# Fitting a nanobody to the acidic surface of immunity protein 22

An acidic surface interspersed with hydrophobic side chains poses a double problem: a binder must cover the nonpolar patches while compensating the carboxylates it strips of water. Here that surface was formed mainly by helices and loops of immunity protein 22, from a polymorphic toxin system of the Chryseobacterium group.

Target sequence: MKIDISYIGKITIKSLRDYILDNELEDEKVIILNKYNFDDIILEHLSTYKESAKFPYYIIGTLIEEDPFSRISLNRIGVINDYDYDFDYNNEDSDLNFY

Starting nanobody: QVQLVESGGGLVQPGGSLRLSCAASGFTFSRFAMNWVRQPPGKGLEWVSGINSRGDSTTYADSVEGRFTIIRDNDKKMVYLQMTSLKTEDTAVYYCAREPRSRRNGGSTLGEVEGQGTQVTVSS

Structure prediction before any mutation:
């Protein structure tokens, strides 16, 4: 599977939205983030809207997810087709094991 | 099992200070953003403050910014809320909550509230 990796500056809800619009991402794409950048987006959502993010998480129709492949470096974004991500959803392994 | 145990509440006069503590267990604490929420008497939950998983970014509701400070200690699996310049409108039960990261660990509008909370009463 090929992952298009990009640098867009500081990863925020706004910069992700701007990237989606500028690159005309359609609803067939998923943006995947390093776990720490994903954490920052979820916290930004909470502070901005005063409520926890709901999942699956979308910005203007594009799915935003934590990188399940551990290939996206901190402060980089990956873009993949949503049908590649659907295999991972069918396994429902979106969290690490916790006790 | 996720467990969050809040403590440090009490009765204080306006202008007073308190430090709330939240002890976490049953999950990999350092993976999750954490928040404080509160429930004023007869009202629903309202968000107070949040801190990212590494502890290097914090956010606050407008009503508490400049008066409250959220801190975490990932080694001790603790979250704290340092409250100063307390007002009567800060009277509430305070809960810590784990911020969800997926469908599997989300469930409420303001994160996963698991504990009994700790009562803060600000009264002259």

All structures and binding outcomes were computed, not measured. Numbering runs sequentially along each chain, without an antibody scheme. Each mutant was built on and compared with the baseline, the best nanobody up to that point.

## 1. R101I+N105R

These two CDR3 replacements were predicted to impair binding. Binder Arg101 had formed salt bridges with target Asp39 and Glu66 and a hydrogen bond to the backbone of target Lys35, whereas Asn105 had no consistent partner. The mutant could not be placed reliably. Losing Arg101 seemed the likelier cause, although neither replacement was tested alone.

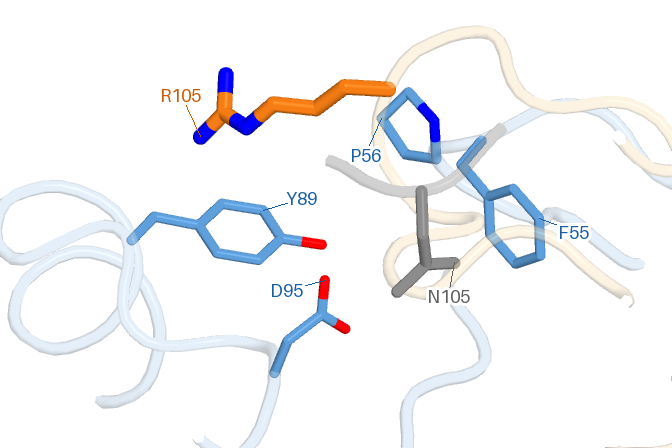
N105R laid onto the earlier pose, with the old side chain gray, the new one orange, and target Phe55, Pro56, Tyr89 and Asp95 blue. Dashes in these pictures mark polar contacts in a single prediction; some don't hold up in repeat predictions, and the text doesn't count them.

## 2. G50P

Proline at the edge of CDR2 came out behind in the prediction. Gly50 had only grazed target Leu43, and the mutant had no well-defined binding mode. The proline ring may have distorted the strand or crowded the interface.

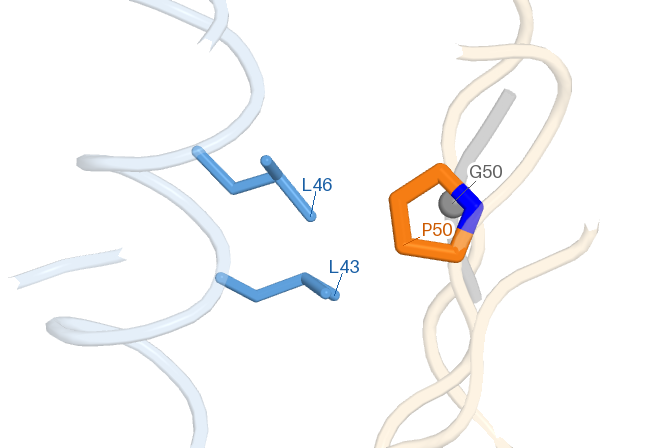
G50P beside target Leu43 and Leu46.

## 3. S57N

Predicted affinity increased greatly with this CDR2 replacement. Ser57 had scarcely reached target Leu43, while asparagine packed against it. The longer side chain probably closed a gap while staying polar enough for its acidic surroundings. S57N entered the baseline.

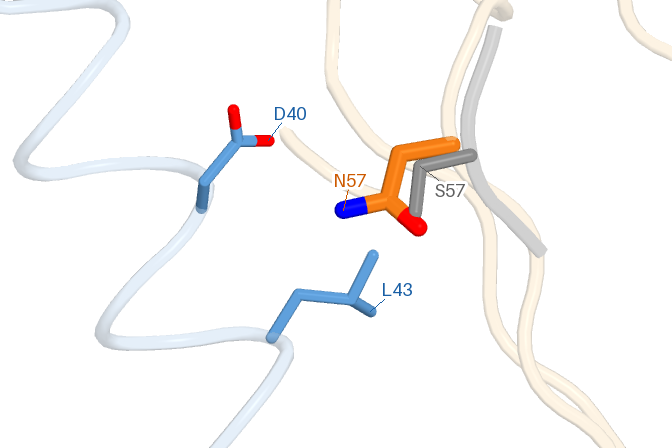
S57N with target Asp40 and Leu43.

## 4. L110G

This CDR3 mutant was far less likely to bind, by the model. Leu110 had rested against target Glu51, and without it no convincing complex emerged. Glycine removed that packing surface and probably loosened the binder's loop.

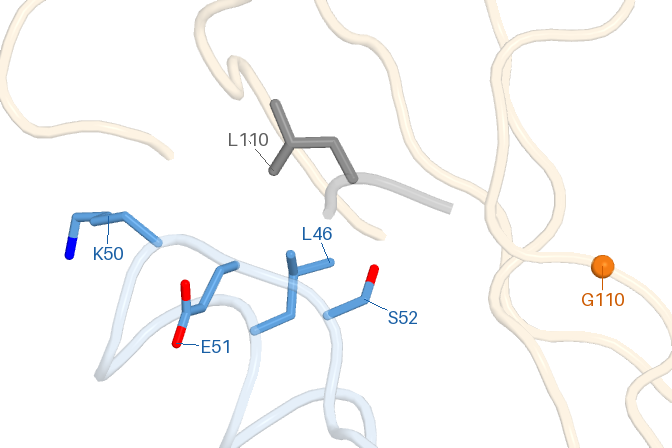
L110G laid onto the earlier pose, near target Leu46, Lys50, Glu51 and Ser52.

## 5. G106V

Valine in the middle of CDR3 was expected to enhance affinity, and it was carried forward. Neither residue made persistent contact with the target, so the contacts did not explain the gain. Valine may have usefully restricted the loop's flexibility.

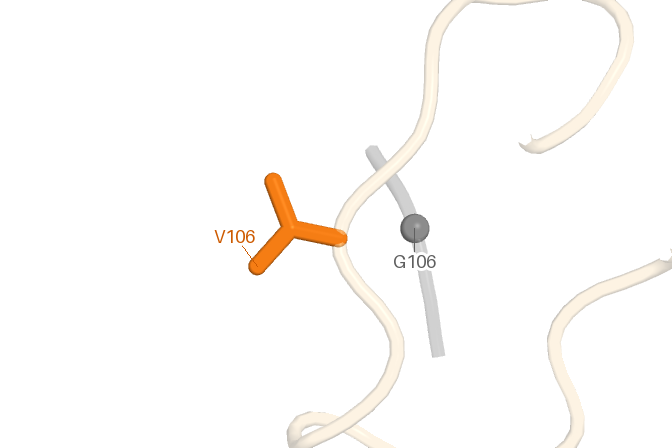
G106V, with no target residue near enough to draw.

## 6. N35S+T109R

This pair, just after CDR1 and within CDR3 respectively, was predicted to improve binding and joined the baseline. Asn35 had packed against target Leu46, which the smaller serine only brushed. Arg109 preserved threonine's main-chain hydrogen bond with target Ser52. Elsewhere, binder Arg103 gained a salt bridge to target Glu65, while binder Glu99 stopped packing against target Ser52. Extra positive charge plausibly suited the acidic target, but neither replacement could be credited alone.

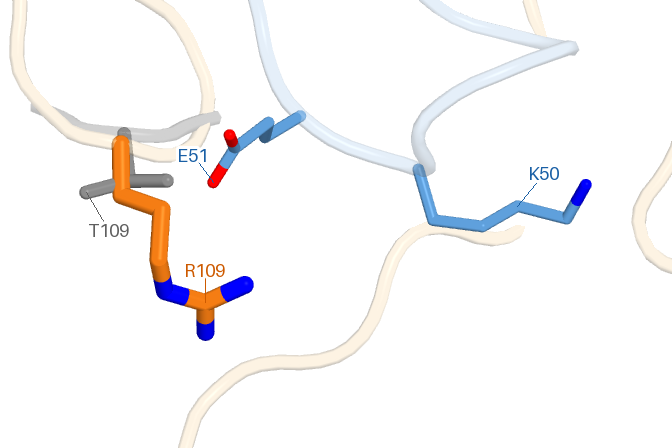
T109R near target Lys50 and Glu51.

## 7. I51M

Predicted affinity decreased with methionine at this CDR2 position. Both side chains made only marginal contact with target Leu43, suggesting an indirect effect. Binder Arg31 gained packing against target Phe98, but binder Asp56 came near the like charge of target Asp40, and binder Arg103 lost its salt bridge to target Glu65.

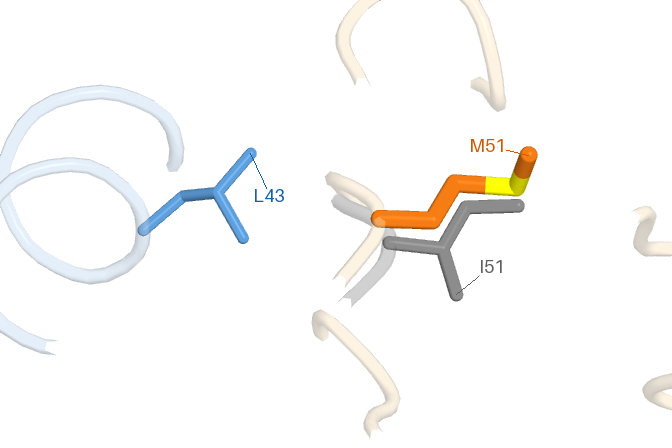
I51M beside target Leu43.

## 8. T59F

Phenylalanine just beyond CDR2 was expected to reduce affinity sharply. Thr59 had fitted against Leu43 and Ser47 on the target helix, and the mutant's placement was uncertain. The ring was probably too bulky for that space.

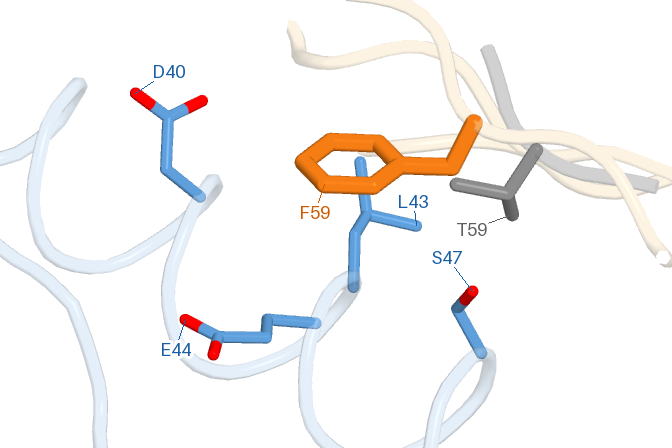
T59F with target Asp40, Leu43, Glu44 and Ser47.

## 9. R54F+R109Q

Replacing an arginine in each of CDR2 and CDR3 was predicted to impair binding. Arg54 had lain against target Tyr36, whereas phenylalanine merely skimmed target Asp39. Gln109 lost the main-chain hydrogen bond to target Ser52. Binder Arg103 and Arg104 also lost their packing against target Phe55 and Asn91, respectively. Reduced positive charge may have contributed, but the replacements' effects could not be separated.

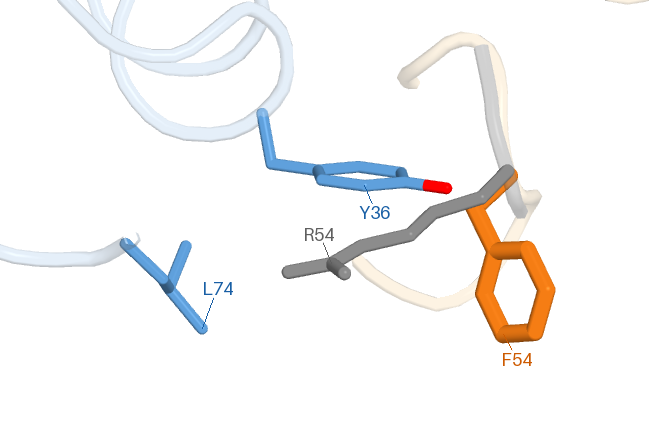
R54F near target Tyr36 and Leu74.

## 10. P100D

This CDR3 mutant came out far behind in the prediction. Pro100 had packed against target Ser52 and Phe55, and aspartate kept only the latter contact. Binder Arg103 lost its bridge to target Glu65, although binder Arg31 gained contact with target Phe98. A carboxylate beside an aromatic ring was probably costly, as was giving up proline's rigidity.

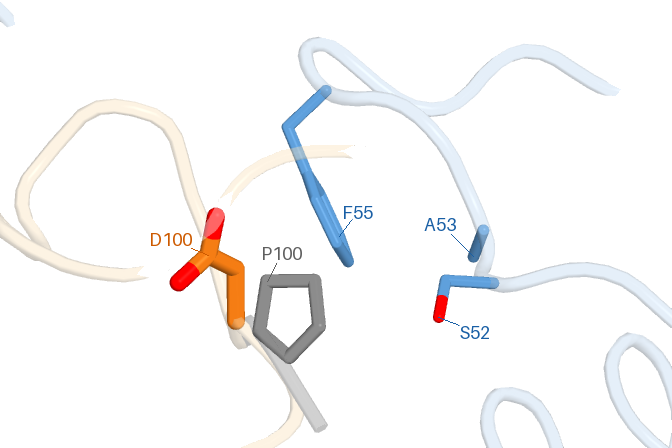
P100D with target Ser52, Ala53 and Phe55.

## 11. G50S

With serine at position 50, predicted affinity decreased steeply. Gly50 had lightly touched target Leu43 and Leu46, and the mutant gave no trustworthy complex. Together with the proline result, this suggested that there was little room for any side chain.

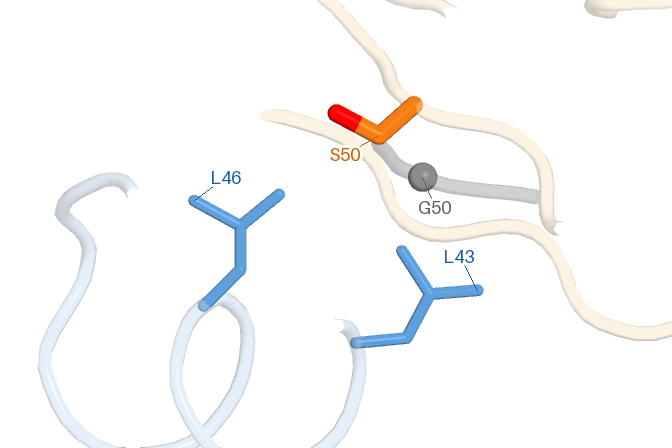
G50S beside target Leu43 and Leu46.

## 12. N57S+R109T

Restoring these two starting residues made the nanobody much less likely to bind, by the model. In the baseline, Asn57 both hydrogen-bonded to target Asp40 and packed against target Leu43, while serine kept only a glancing contact with the leucine. Thr109 retained the main-chain bond to target Ser52. Those contacts and mutant 3 pointed to position 57, without excluding a cost from losing arginine.

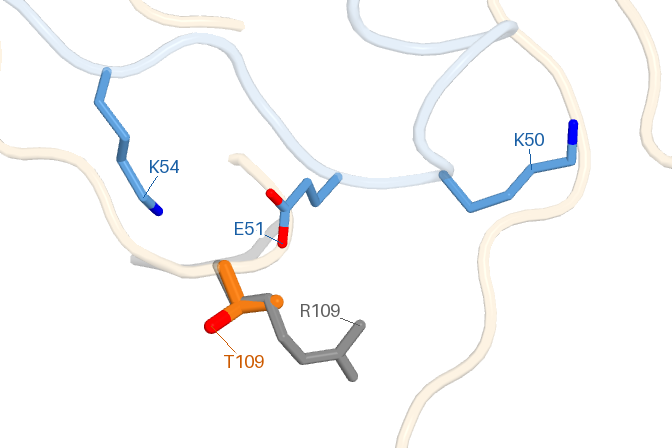
R109T near target Lys50, Glu51 and Lys54.

## 13. S53H

Histidine here in CDR2 was predicted to impair binding severely. Ser53 had hydrogen-bonded to target Asp39 through both its backbone and its hydroxyl, and no dependable orientation was found for the mutant. An imidazole ring probably could not reproduce that compact arrangement around the carboxylate.

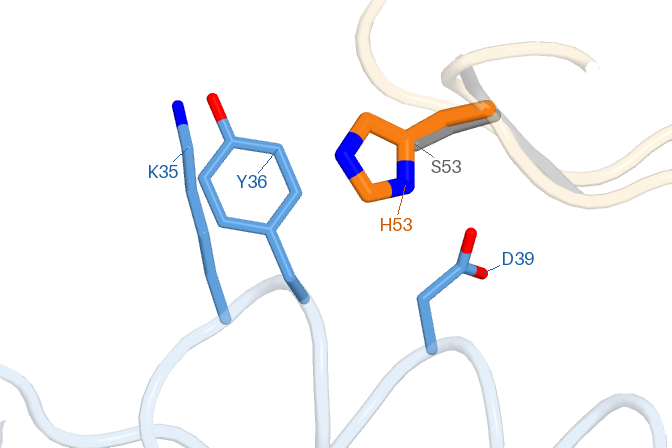
S53H with target Lys35, Tyr36 and Asp39.

## 14. L110G

On the newer baseline, this replacement again came out far behind in the prediction. Leucine's contact with target Glu51 vanished and the nanobody shifted. Binder Arg101 lost its packing against target Phe38, and binder Arg103 lost both its packing against target Phe55 and its bridge to target Asp88. Leu110 thus appeared to help position much of CDR3.

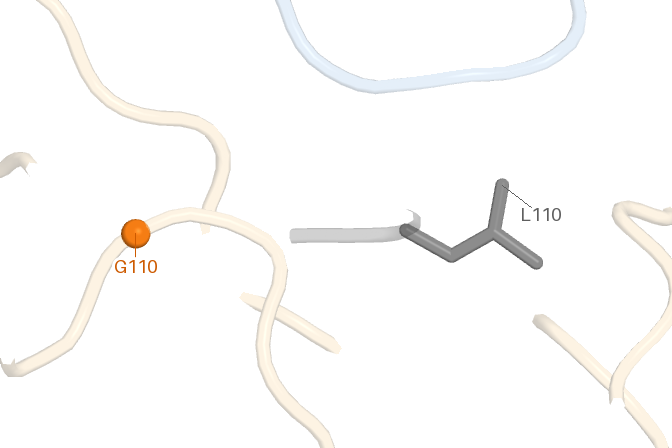
L110G with the old binder laid onto the new pose and no target residue within drawing range.

## 15. T28V

Predicted affinity was essentially unchanged by this CDR1 replacement, and the baseline kept threonine. Thr28 had hydrogen-bonded to the backbone of target Phe98 and Tyr99, whereas valine, similar in shape but lacking the hydroxyl, only brushed the tyrosine. Binder Arg103 also lost its bridge to target Asp88. Bonds to the target's possibly mobile tail seemed to be worth little.

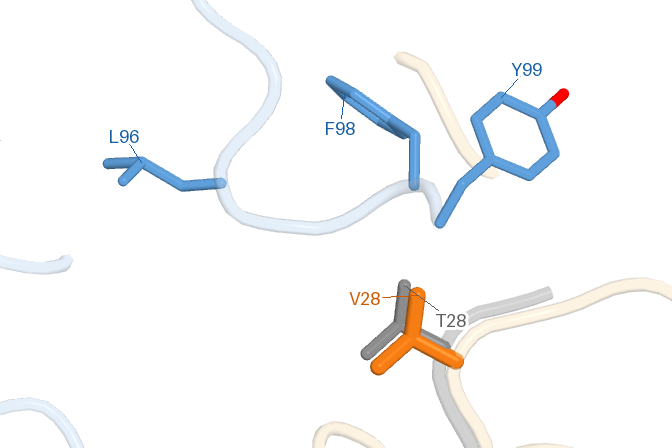
T28V near target Leu96, Phe98 and Tyr99.

## 16. S102I

Isoleucine at this CDR3 position was expected to reduce affinity greatly. Serine had hardly touched target Phe55, while isoleucine packed against target Leu96, and binder Arg109 gained a hydrogen bond to the backbone of target Lys50. However, binder Arg31 lost its salt bridge to target Glu66 and approached the positive target Lys35. Binder Arg103 also lost its bridges to target Glu65 and Asp88. The new contacts apparently could not repay the disrupted charge pairing.

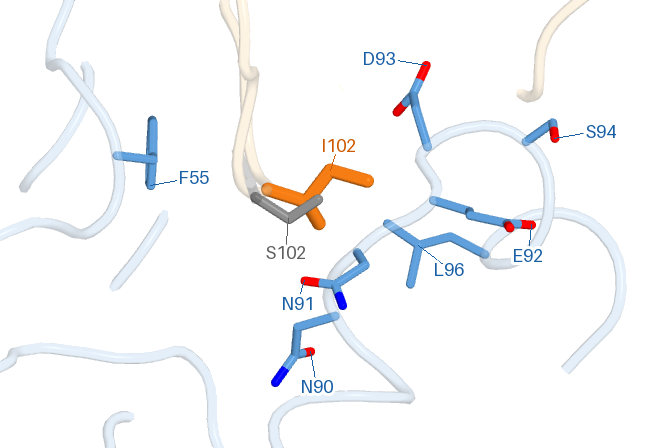
S102I with target Phe55, Asn90 through Ser94, and Leu96.

## 17. F27E

This CDR1 mutant was less likely to bind, by the model. Phe27 had made faint contacts with target Asn97, Phe98 and Tyr99. Glutamate found no stable partner, and binder Arg103 lost its bridge to target Glu65. The ring may have supported CDR1, and added negative charge probably suited this target poorly.

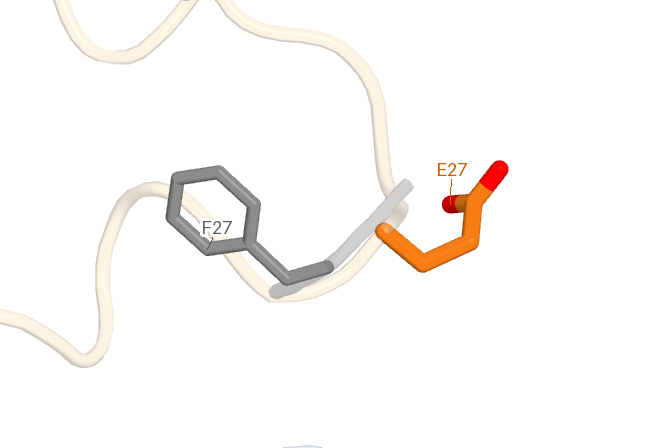
F27E with the old binder laid onto the new pose and no target residue close enough to show.

## 18. R54D+N57S

Predicted affinity decreased sharply with these CDR2 replacements. Arg54 had contacted target Tyr36, and Asn57 had engaged target Asp40 and Leu43. The mutant could not be positioned with confidence. Aspartate may have been repelled by the acidic surface, but mutant 3 suggested that Ser57 alone could account for a large drop.

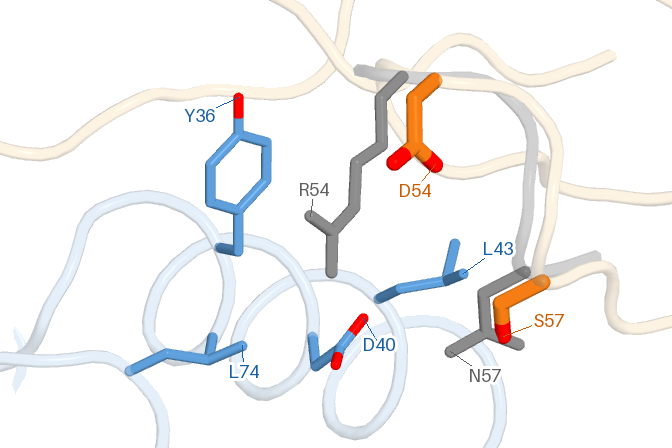
R54D+N57S with target Tyr36, Asp40, Leu43 and Leu74.

## 19. R54Y

Tyrosine at position 54 came out behind in the prediction. It kept arginine's packing against target Tyr36 and added contact with target Lys35, but binder Arg103 lost its bridge to target Asp88. Positive charge may have mattered more here than extra packing, consistent with both double mutants that removed Arg54.

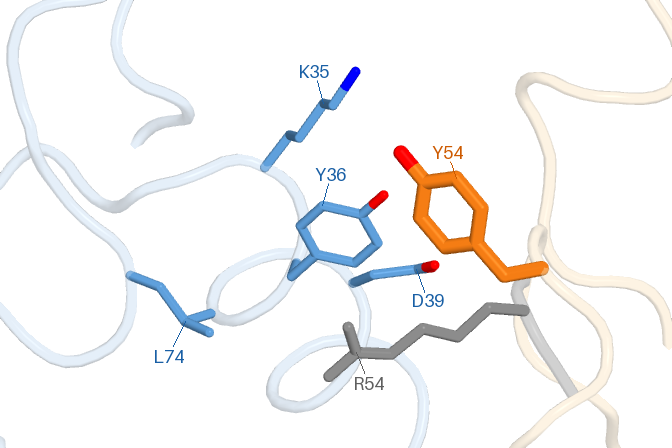
R54Y beside target Lys35, Tyr36, Asp39 and Leu74.

## The final design and what the target favored

The best of the series carried N35S+S57N+G106V+T109R. It came out far ahead of the start in the prediction, with a confidently modelled interface.

Final nanobody: QVQLVESGGGLVQPGGSLRLSCAASGFTFSRFAMSWVRQPPGKGLEWVSGINSRGDNTTYADSVEGRFTIIRDNDKKMVYLQMTSLKTEDTAVYYCAREPRSRRNVGSRLGEVEGQGTQVTVSS

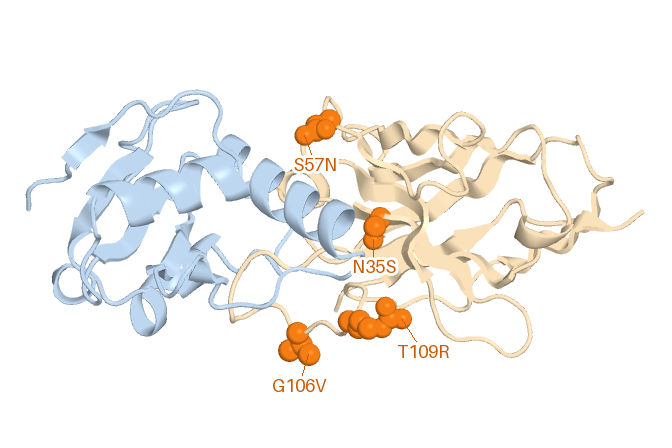
The whole final complex, with the target pale blue, the binder pale orange, and side chains that differ from the start as orange spheres.

Along the target helix, the predictions favored compact polar residues in and around CDR2. Binder Ser53 bonded to target Asp39, binder Asn52 and Asn57 bonded to target Asp40, and binder Asn57 and Thr59 covered target Leu43. Framework Trp47 supplied a broad surface against target Leu46, Ser47 and Lys50.

Around that core, the predictions favored arginines, which offer both charge and a long chain for packing. Binder Arg101 paired with target Asp39 and Glu66, Arg31 with target Glu66, and Arg103 with target Glu65 and Asp88, while Arg54 lay against target Tyr36. CDR3 fared best with nonpolar Pro100, Val106 and Leu110, and its backbone at positions 109 and 111 bonded to target Ser52.

The predictions disfavored replacing binder Gly50, adding bulk at positions 53, 59 or 102, trimming Leu110, and introducing acids at positions 27 or 100. Extra packing was not favored where it came at the expense of the arginines' salt bridges.